The target is methylated-DNA--protein-cysteine methyltransferase.

Target sequence: MYTGIFKSPIGLLKIEADNNAILSIRFSNTDIPEEVQHSNHPIIVEAITQMAEYFTGNRISFSLPLDINGTAFQKKVWQQVSTIKFGKTRTYSDIAYETGSEKAVRAVGNANSKNKFLIIIPCHRVVGSRGQLTGYSDGLWRKEWLLNHEKKLAAQTKPNHLSDRAGVIY

Starting minibinder: QDLKEYSEEMIELFKQLIKHSGKKRVQKFFKNFMERYKKNKSFFPKEVLEEVKKIYEKYLKKQ

Co-folded model of the target and the binder:
Amino acid sequence: MYTGIFKSPIGLLKIEADNNAILSIRFSNTDIPEEVQHSNHPIIVEAITQMAEYFTGNRISFSLPLDINGTAFQKKVWQQVSTIKFGKTRTYSDIAYETGSEKAVRAVGNANSKNKFLIIIPCHRVVGSRGQLTGYSDGLWRKEWLLNHEKKLAAQTKPNHLSDRAGVIY
Amino acid sequence: QDLKEYSEEMIELFKQLIKHSGKKRVQKFFKNFMERYKKNKSFFPKEVLEEVKKIYEKYLKKQ
């Protein structure tokens, strides 16, 4: 198992990977311990690079191999969440409808709280029906920051510059 | 947001990119960063731009 630490504007991101895929990306509540070794494994290096590009406003989507584990329902939720484009939002009800059950709104929120791939699976882009920022297990201030970051950047780029291929803003 | 805090965040992000990315990725990032700055000079404080340029020039000397 390989580990990398990325210092983001909203906290330390701990990245864990094996030889084939990212296993998790989550916020750390502690300073970087002196004993933590940053891996030079290609998957860790690429993940840190894409995170740096996202936070600097030069990347709008990610291209990283993920080892996604969960129930069939959780995977359906995360798949639908992953379709929400940079700078856009969907409601919990929208996601519940797309997973085949309009009544599953609470279950969608619970699935989002189990997301192990923060930012890459963009659960921060799922909001309440009136745009309220409910439910983000790592703090609503981080969700607000991420949404404001994406809104600010999307307002500055021409529509034909928002490429979904490679994720780089030109 | 405090200008000093914002400047430190952007500079740290660029340092992390340089540390972990290959030369072509760093050069493409810097080109895109400069194009965005030209398009909207209020996007970053001038101090951030000058420090990013200084770091990039130092990076090129080491290559």
């Amino acid at each position: 198992m390989y580990t990398g630490i990325f210092k983001s504007p909203i906290g330390l991101l701990k990245i864990e990977a094996d030889n084939n895929a990212i296993l998790s990306i989550r916020f750390s509540n502690t300073d970087i311990p002196e004993e933590v070794q940053h891996s030079n494994h290609p998957i860790i290096v690429e993940a840190i690079t894409q995170m740096a590009e996202y936070f600097t406003g030069n990347r709008i989507s990610f291209s990283l191999p993920l080892d996604i584990n969960g129930t069939a329902f959780q995977k359906k939720v995360w798949q639908q969440v992953s379709t929400i484009k940079f700078g856009k939002t969907r409601t919990y009800s929208d996601i519940a409808y797309e997973t085949g059950s309009e009544k599953a709104v609470r279950a969608v929120g619970n699935a989002n709280s189990k997301n192990k791939f923060l930012i890459i699976i963009p659960c921060h882009r799922v909001v309440g029906s009136r745009g309220q920022l409910t439910g983000y297990s790592d703090g609503l201030w981080r969700k607000e920051w991420l949404l404001n970051h994406e809104k600010k950047l999307a307002a500055q780029t021409k529509p034909n510059h928002l490429s979904d291929r490679a994720g780089v803003i030109y | 947001q405090d200008l000093k805090e914002y400047s430190e965040e952007m500079i740290e992000l660029f340092k992390q990119l340089i540390k972990h990315s290959g030369k072509k990725r760093v050069q493409k990032f810097f080109k895109n960063f400069m194009e965005r700055y030209k398009k909207n000079k209020s996007f970053f404080p001038k101090e951030v731009l000058e420090e990013v340029k200084k770091i990039y020039e130092k990076y090129l000397k080491k290559q």

All structures and binding effects described here are computed predictions, and none has been measured.

## Variant 1: F29A

What does F29A, in the binder's second helix, do to the starting design?

Prediction: The variant scores far above the start and becomes the template, the design on which further swaps are made. F29 lies against target T56 and N58, whereas alanine reaches only N58. Binder F14 now meets T56, S21 packs against target T49, and R36 reaches target L153. The ring may have been keeping the helices from settling onto the surface.

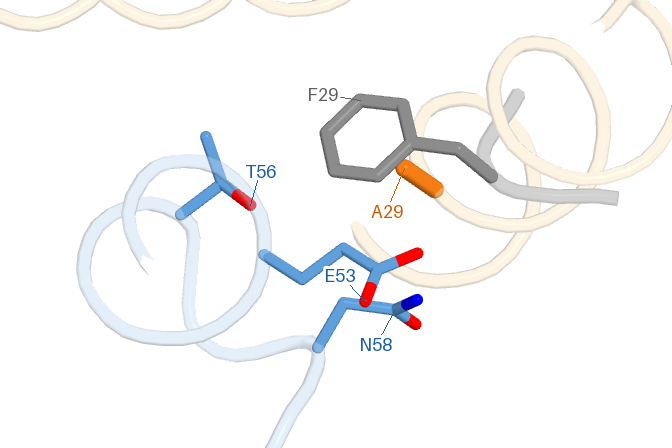
F29A beside target E53, T56 and N58, with the old side chain gray, the new one orange and target residues blue. Each close-up shows one of several predicted models, with close polar atoms joined by dashes; the text goes by what most predictions agree on, which may be fewer bonds.

## Variant 2: R25Y and K28R

How do R25Y and K28R, both in helix 2, affect the template?

Prediction: The pair scores far below it and is dropped. In the template, R25 forms salt bridges with target E46 and E53, and K28 hydrogen-bonds to target Y170. The variant has no reliable modelled pose. Tyrosine cannot replace the positive charge at 25, a plausible cause, though K28R may contribute.

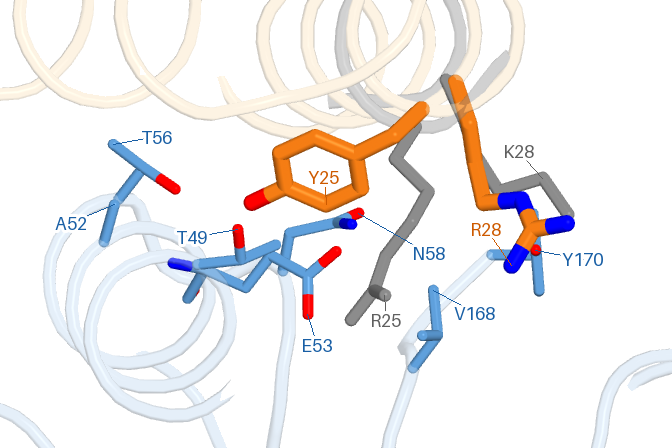
R25Y and K28R overlaid on the template's pose, near target T49, E53 and Y170.

## Variant 3: Q16L and A29K

What follows from Q16L in helix 1 together with A29K?

Prediction: This variant scores far below the template, which stays. Q16 rests on target F6 and K7 and hydrogen-bonds to the K7 backbone, a bond that leucine's side chain cannot make. Lysine also returns bulk to position 29, beside target N58. Either could matter, and the placement is too uncertain to tell.

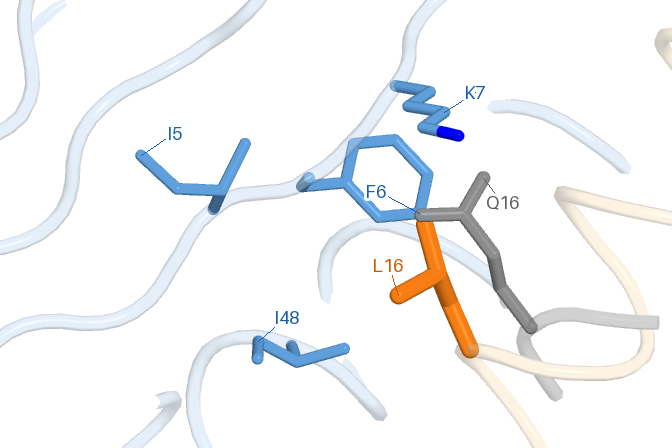
Q16L overlaid on the template's pose, with target I5, F6, K7 and I48.

## Variant 4: R25E and K39L

How does the binder fare with R25E and K39L in helix 2?

Prediction: It scores far below the template, and both swaps are discarded. No dependable pose emerges. K39 only grazes target Q156, so suspicion falls on the charge reversal at 25. Glutamate could suit the nearby target R59, but it would probably be repelled by target E46 and E53.

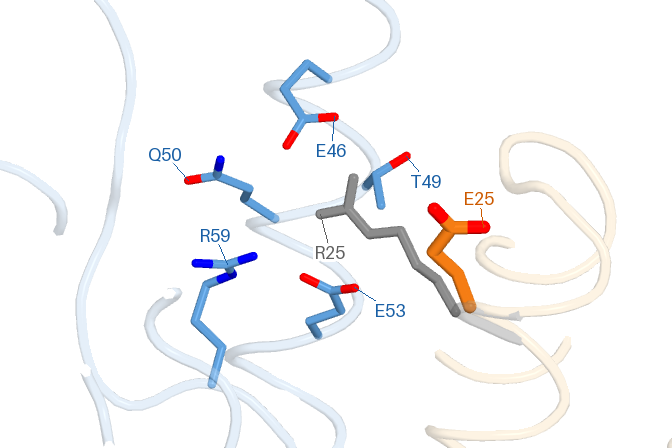
R25E overlaid on the template's pose, among target E46, T49, E53 and R59.

## Variant 5: R36S and F43I

What happens with R36S in helix 2 and F43I in the following loop?

Prediction: The result scores far below the template and is set aside. R36 hydrogen-bonds to the backbone of target G57 and packs against G57 and L153, while the short serine bonds to target Q156 instead. F43 covers target K152, L153 and Q156 and has a backbone hydrogen bond to K152, but isoleucine keeps only the K152 packing. New contacts from binder Y6 to target W145 and H149 apparently do not make up the loss.

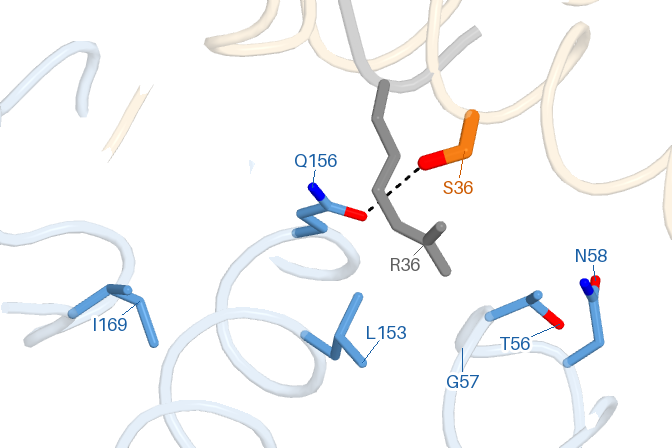
R36S with target G57, N58, L153 and Q156.

## Variant 6: E12Q and Q16M

Where do the helix 1 swaps E12Q and Q16M leave the design?

Prediction: Together they score far below the template, so neither is kept. E12 and Q16 both lie against target K7 in the template, and the variant cannot be placed with confidence. E12Q removes a negative charge beside that lysine, while Q16M removes the amide suited to bonding with its backbone. Both are possible explanations.

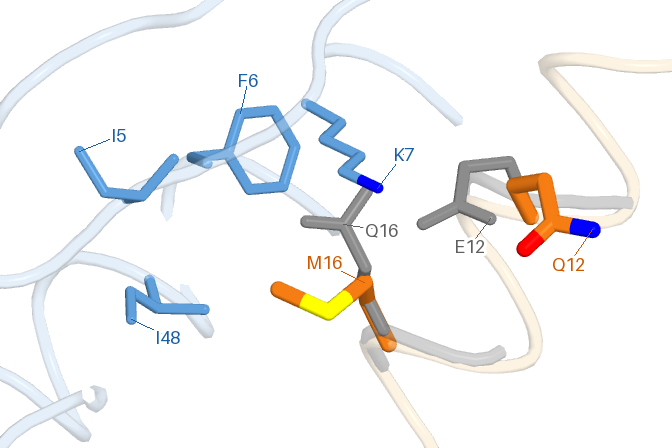
Q16M and E12Q beside target I5, F6 and K7.

## Variant 7: E12V and L13A

What is the effect of E12V with its neighbor L13A?

Prediction: The variant scores below the template and goes no further. Valine hardly reaches target K7. L13 sits among target F6, P9, F55 and T56, and alanine loses F6. Binder Q16 also loses its bond to the K7 backbone, although Y6 gains contacts with target W145 and H149. The shorter side chains probably leave this largely hydrophobic patch underfilled.

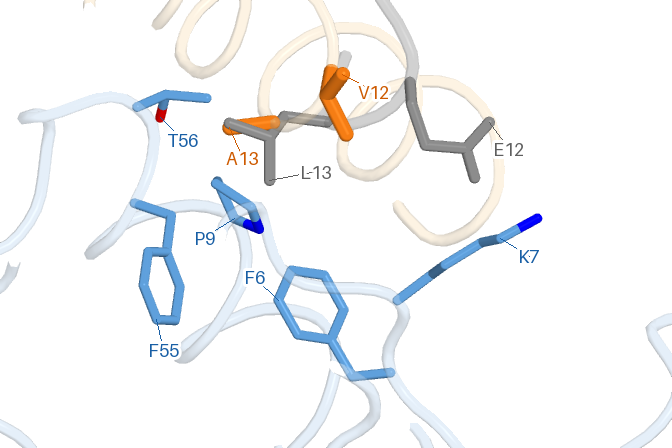
L13A and E12V with target F6, K7, P9, F55 and T56.

## Variant 8: K41P and F43Y

How does the binder's loop respond to K41P and F43Y?

Prediction: The pair scores level with the template, which is retained. Neither lysine nor proline at 41 has a lasting contact with the target. Tyrosine at 43 preserves the packing against target K152, L153 and Q156 and the backbone bond to K152, so its hydroxyl seems to make little difference.

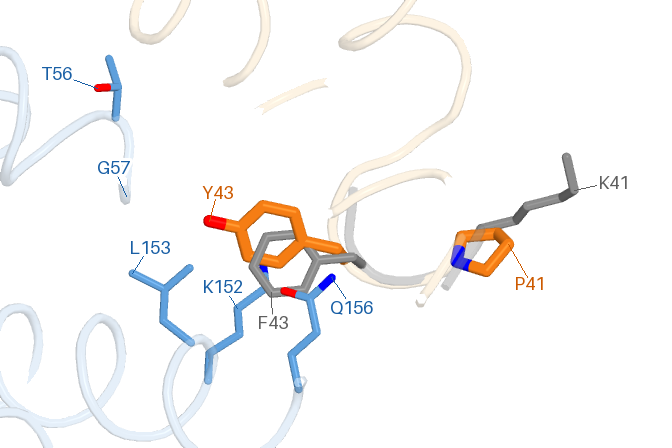
F43Y and K41P with target K152, L153 and Q156.

## Variant 9: E9K and F43L

What comes of pairing E9K in helix 1 with F43L?

Prediction: This variant scores about the same as the template and is not adopted. Lysine keeps glutamate's packing against target P9 and adds a hydrogen bond to its backbone. Leucine still touches target K152 and Q156 but gives up L153 and the backbone bond. The effects may be small, or they may cancel.

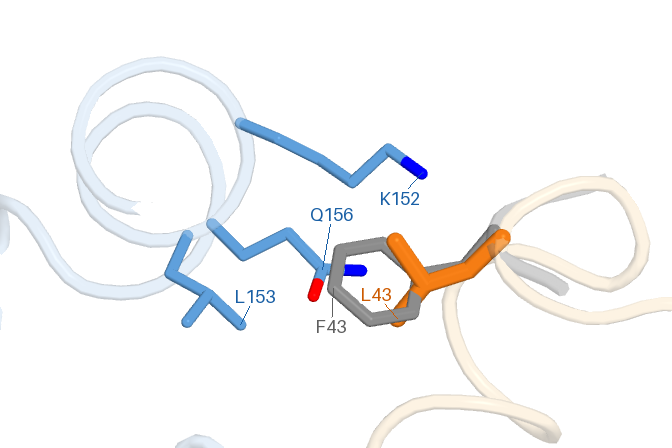
F43L beside target K152, L153 and Q156.

## Variant 10: E9D and H20Y

How do E9D and H20Y, toward opposite ends of helix 1, change things?

Prediction: The variant scores above the template and replaces it. Aspartate at 9 touches target P9 just as glutamate does. H20 contacts only target I48, whereas tyrosine packs against H38, V45 and I48 and hydrogen-bonds to H38. The longer aromatic side chain is the likelier source of the gain, though it is not tested alone.

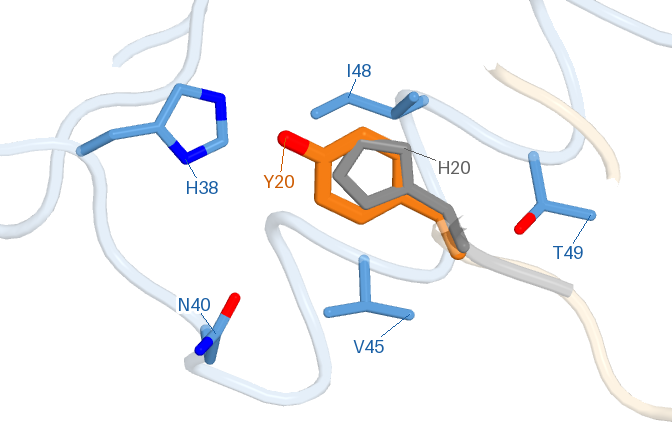
H20Y with target H38, V45, I48 and T49.

## Variant 11: D9W

What does D9W do on its own?

Prediction: It scores below the new template, so D9 stays. Tryptophan extends the contact from target P9 to K7 and S8. Elsewhere, binder Y20 loses target V45, and F43 loses target L153 and its backbone bond to K152. The large ring may shift the binder, buying local contact at the expense of the wider fit.

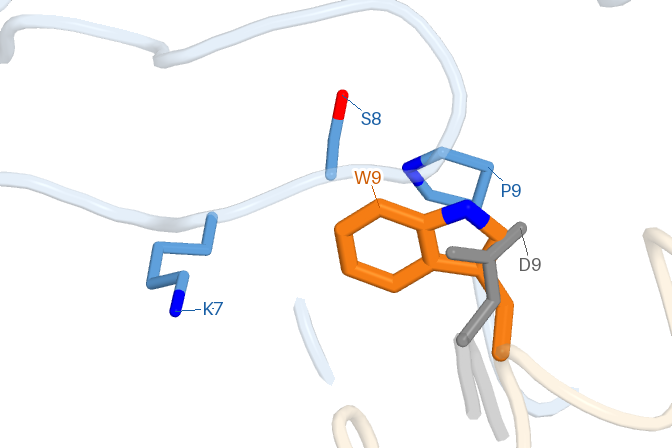
D9W beside target K7, S8 and P9.

## Variant 12: F14Q and N32V

How do F14Q in helix 1 and N32V in helix 2 compare with the template?

Prediction: They score below it and are left behind. Glutamine at 14 still touches target T56. N32 hydrogen-bonds to target N58 and the backbone of I169, whereas valine only packs against N58. Binder S21 also loses target T49, while Y20 gains a backbone bond to it. The missing bonds at 32 could explain the drop, as could losing the aromatic ring at 14.

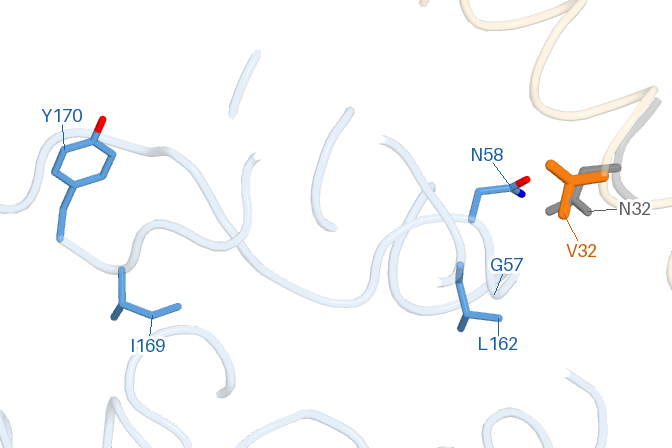
N32V with target G57, N58, I169 and Y170.

## Variant 13: S21A

What happens with S21A, in the loop after helix 1?

Prediction: The variant scores on a par with the template, and serine is kept. Alanine still packs against target T49 but cannot form serine's hydrogen bond. The bonds from binder Y20 to target H38 and from K28 to target Y170 also disappear, suggesting that none of these bonds is essential.

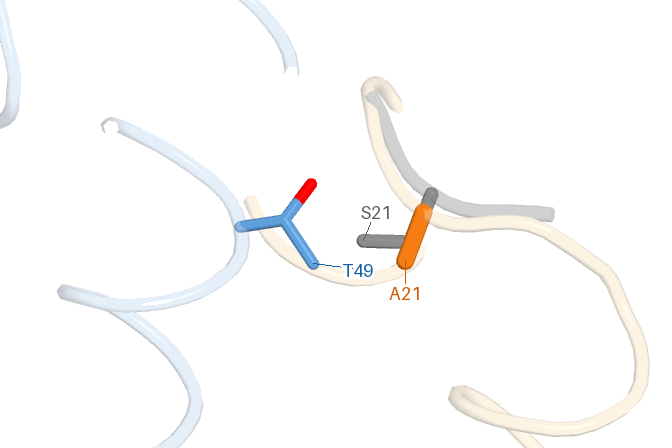
S21A beside target T49.

## Variant 14: K39A

What is the effect of K39A at the end of helix 2?

Prediction: It scores level with the template, which remains in place. K39 has no persistent target contact in this template, and alanine merely brushes target Q156 and K158. The position appears peripheral.

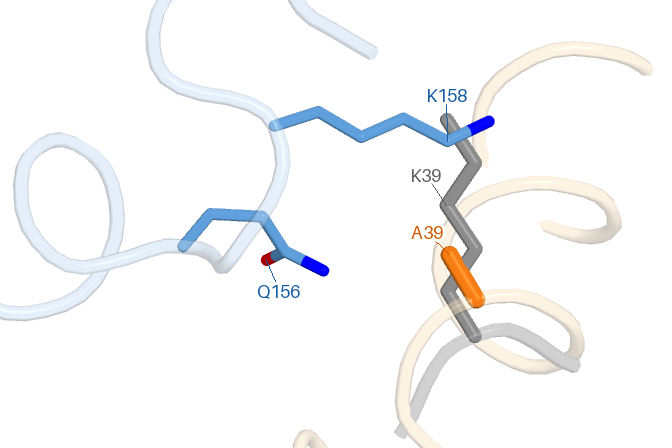
K39A near target Q156 and K158.

## Variant 15: D9E and Y20R

How does the design fare with D9E and Y20R?

Prediction: The pair scores far below the template and is rejected. Glutamate, the starting residue at 9, still touches target P9. Arginine retains the hydrogen bond to target H38 and the packing with H38 and I48, but loses V45. Binder S21's packing on target T49 and F43's backbone bond to target K152 go too. A flexible, charged side chain probably suits the hydrophobic V45 and I48 less well than a ring, although D9E may share the cost.

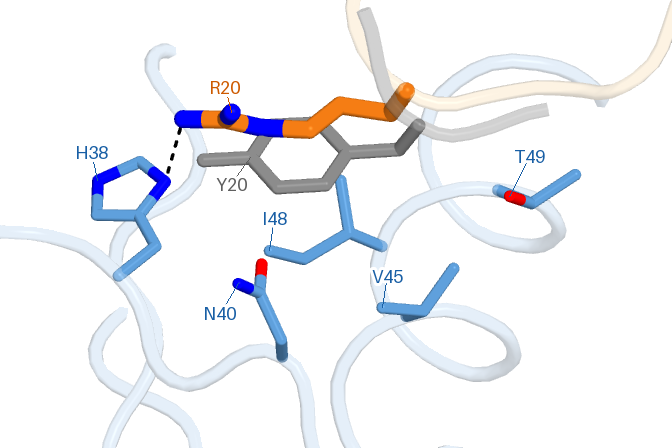
Y20R with target H38, V45, I48 and T49.

## Variant 16: N40D and F43L

What do the loop swaps N40D and F43L bring?

Prediction: The variant scores much like the template and is not carried forward. Position 40 only skims target Q156 with either residue. Leucine at 43 keeps just the packing on target K152, and bonds from binder K28 and N32 to target Y170 and I169 lapse. Leucine again seems tolerated, which points toward R36S as the larger problem in variant 5.

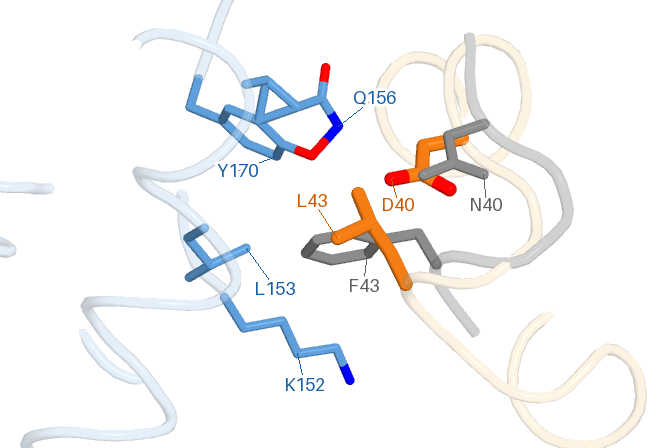
F43L and N40D with target K152, L153 and Q156.

## Variant 17: L13K and F33Q

What results from L13K in helix 1 and F33Q in helix 2?

Prediction: This variant scores far below the template and is abandoned. Its position on the target is unresolved. Lysine would bring a charge to the patch where L13 meets target F6, P9, F55 and T56, which is likely to be costly. F33 has only marginal contact with target T56 and N58, but replacing it could disturb the binder's own packing.

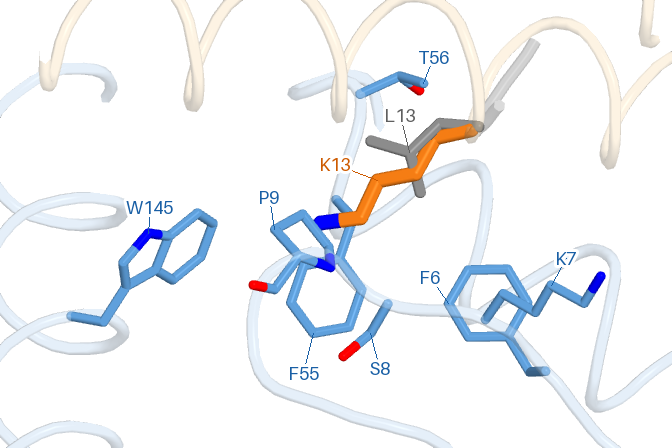
L13K overlaid on the template's pose, among target F6, P9, F55 and T56.

## Variant 18: F14Y and L49V

How do F14Y in helix 1 and L49V in helix 3 affect the template?

Prediction: The pair scores above it, and both swaps are adopted. Tyrosine at 14 packs against target T56 as phenylalanine does, and binder position 49 has no steady target contact before or after. Binder Y20 gains a backbone bond to target T49, while S21 loses its contacts there and K28 loses its bond to target Y170. These changes do not clearly explain the gain.

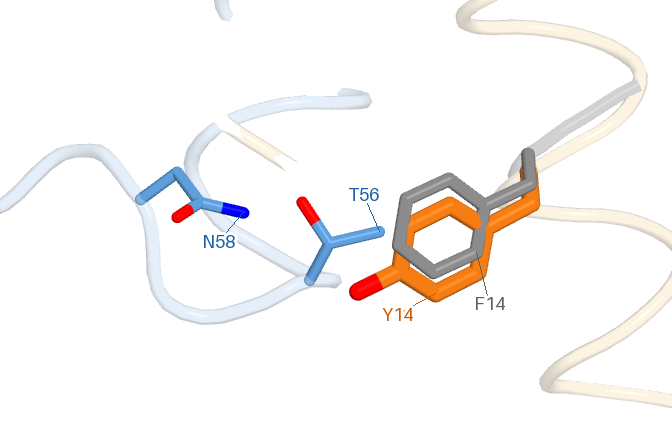
F14Y beside target T56 and N58.

## What this target wants

The best design carries E9D, F14Y, H20Y, F29A and L49V. It scores far above the start, with a confidently predicted interface.

Final sequence: QDLKEYSEDMIELYKQLIKYSGKKRVQKAFKNFMERYKKNKSFFPKEVVEEVKKIYEKYLKKQ

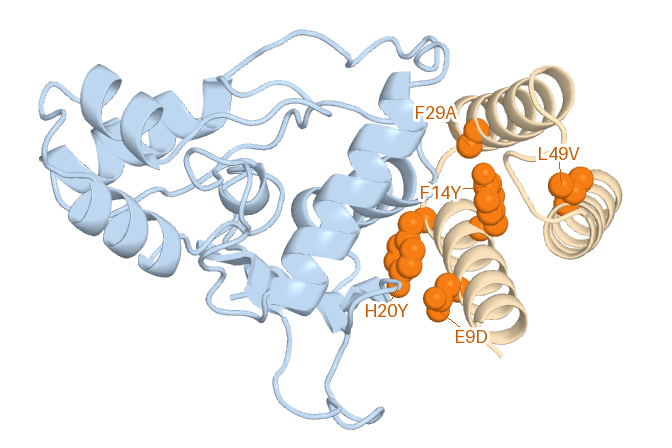
The final complex, with the target pale blue, the binder pale orange and side chains that differ from the start shown as orange spheres.

Along binder helix 1, the predictions favor hydrophobic leucine at 13 against target F6, P9 and F55, with E12 and the amide of Q16 beside target K7. They also favor tyrosine at 14 against target T56 and at 20 against target H38, V45 and I48.

Along helix 2, they favor a positive R25 facing target E46 and E53, a small residue at 29, a hydrogen-bonding N32 at target N58, and a long R36 reaching target G57 and L153. Loop position 43 rests on target K152 and appears to accept phenylalanine, tyrosine or leucine. Binder positions 21 and 39 to 41 tolerate some change.

The predictions argue against bulk at 29 and tryptophan at 9, both tested singly. On the less certain evidence of paired swaps, they also disfavor shrinking or charging 13, removing the amide at 16 or 32, placing arginine at 20, losing the positive charge at 25 and shortening 36.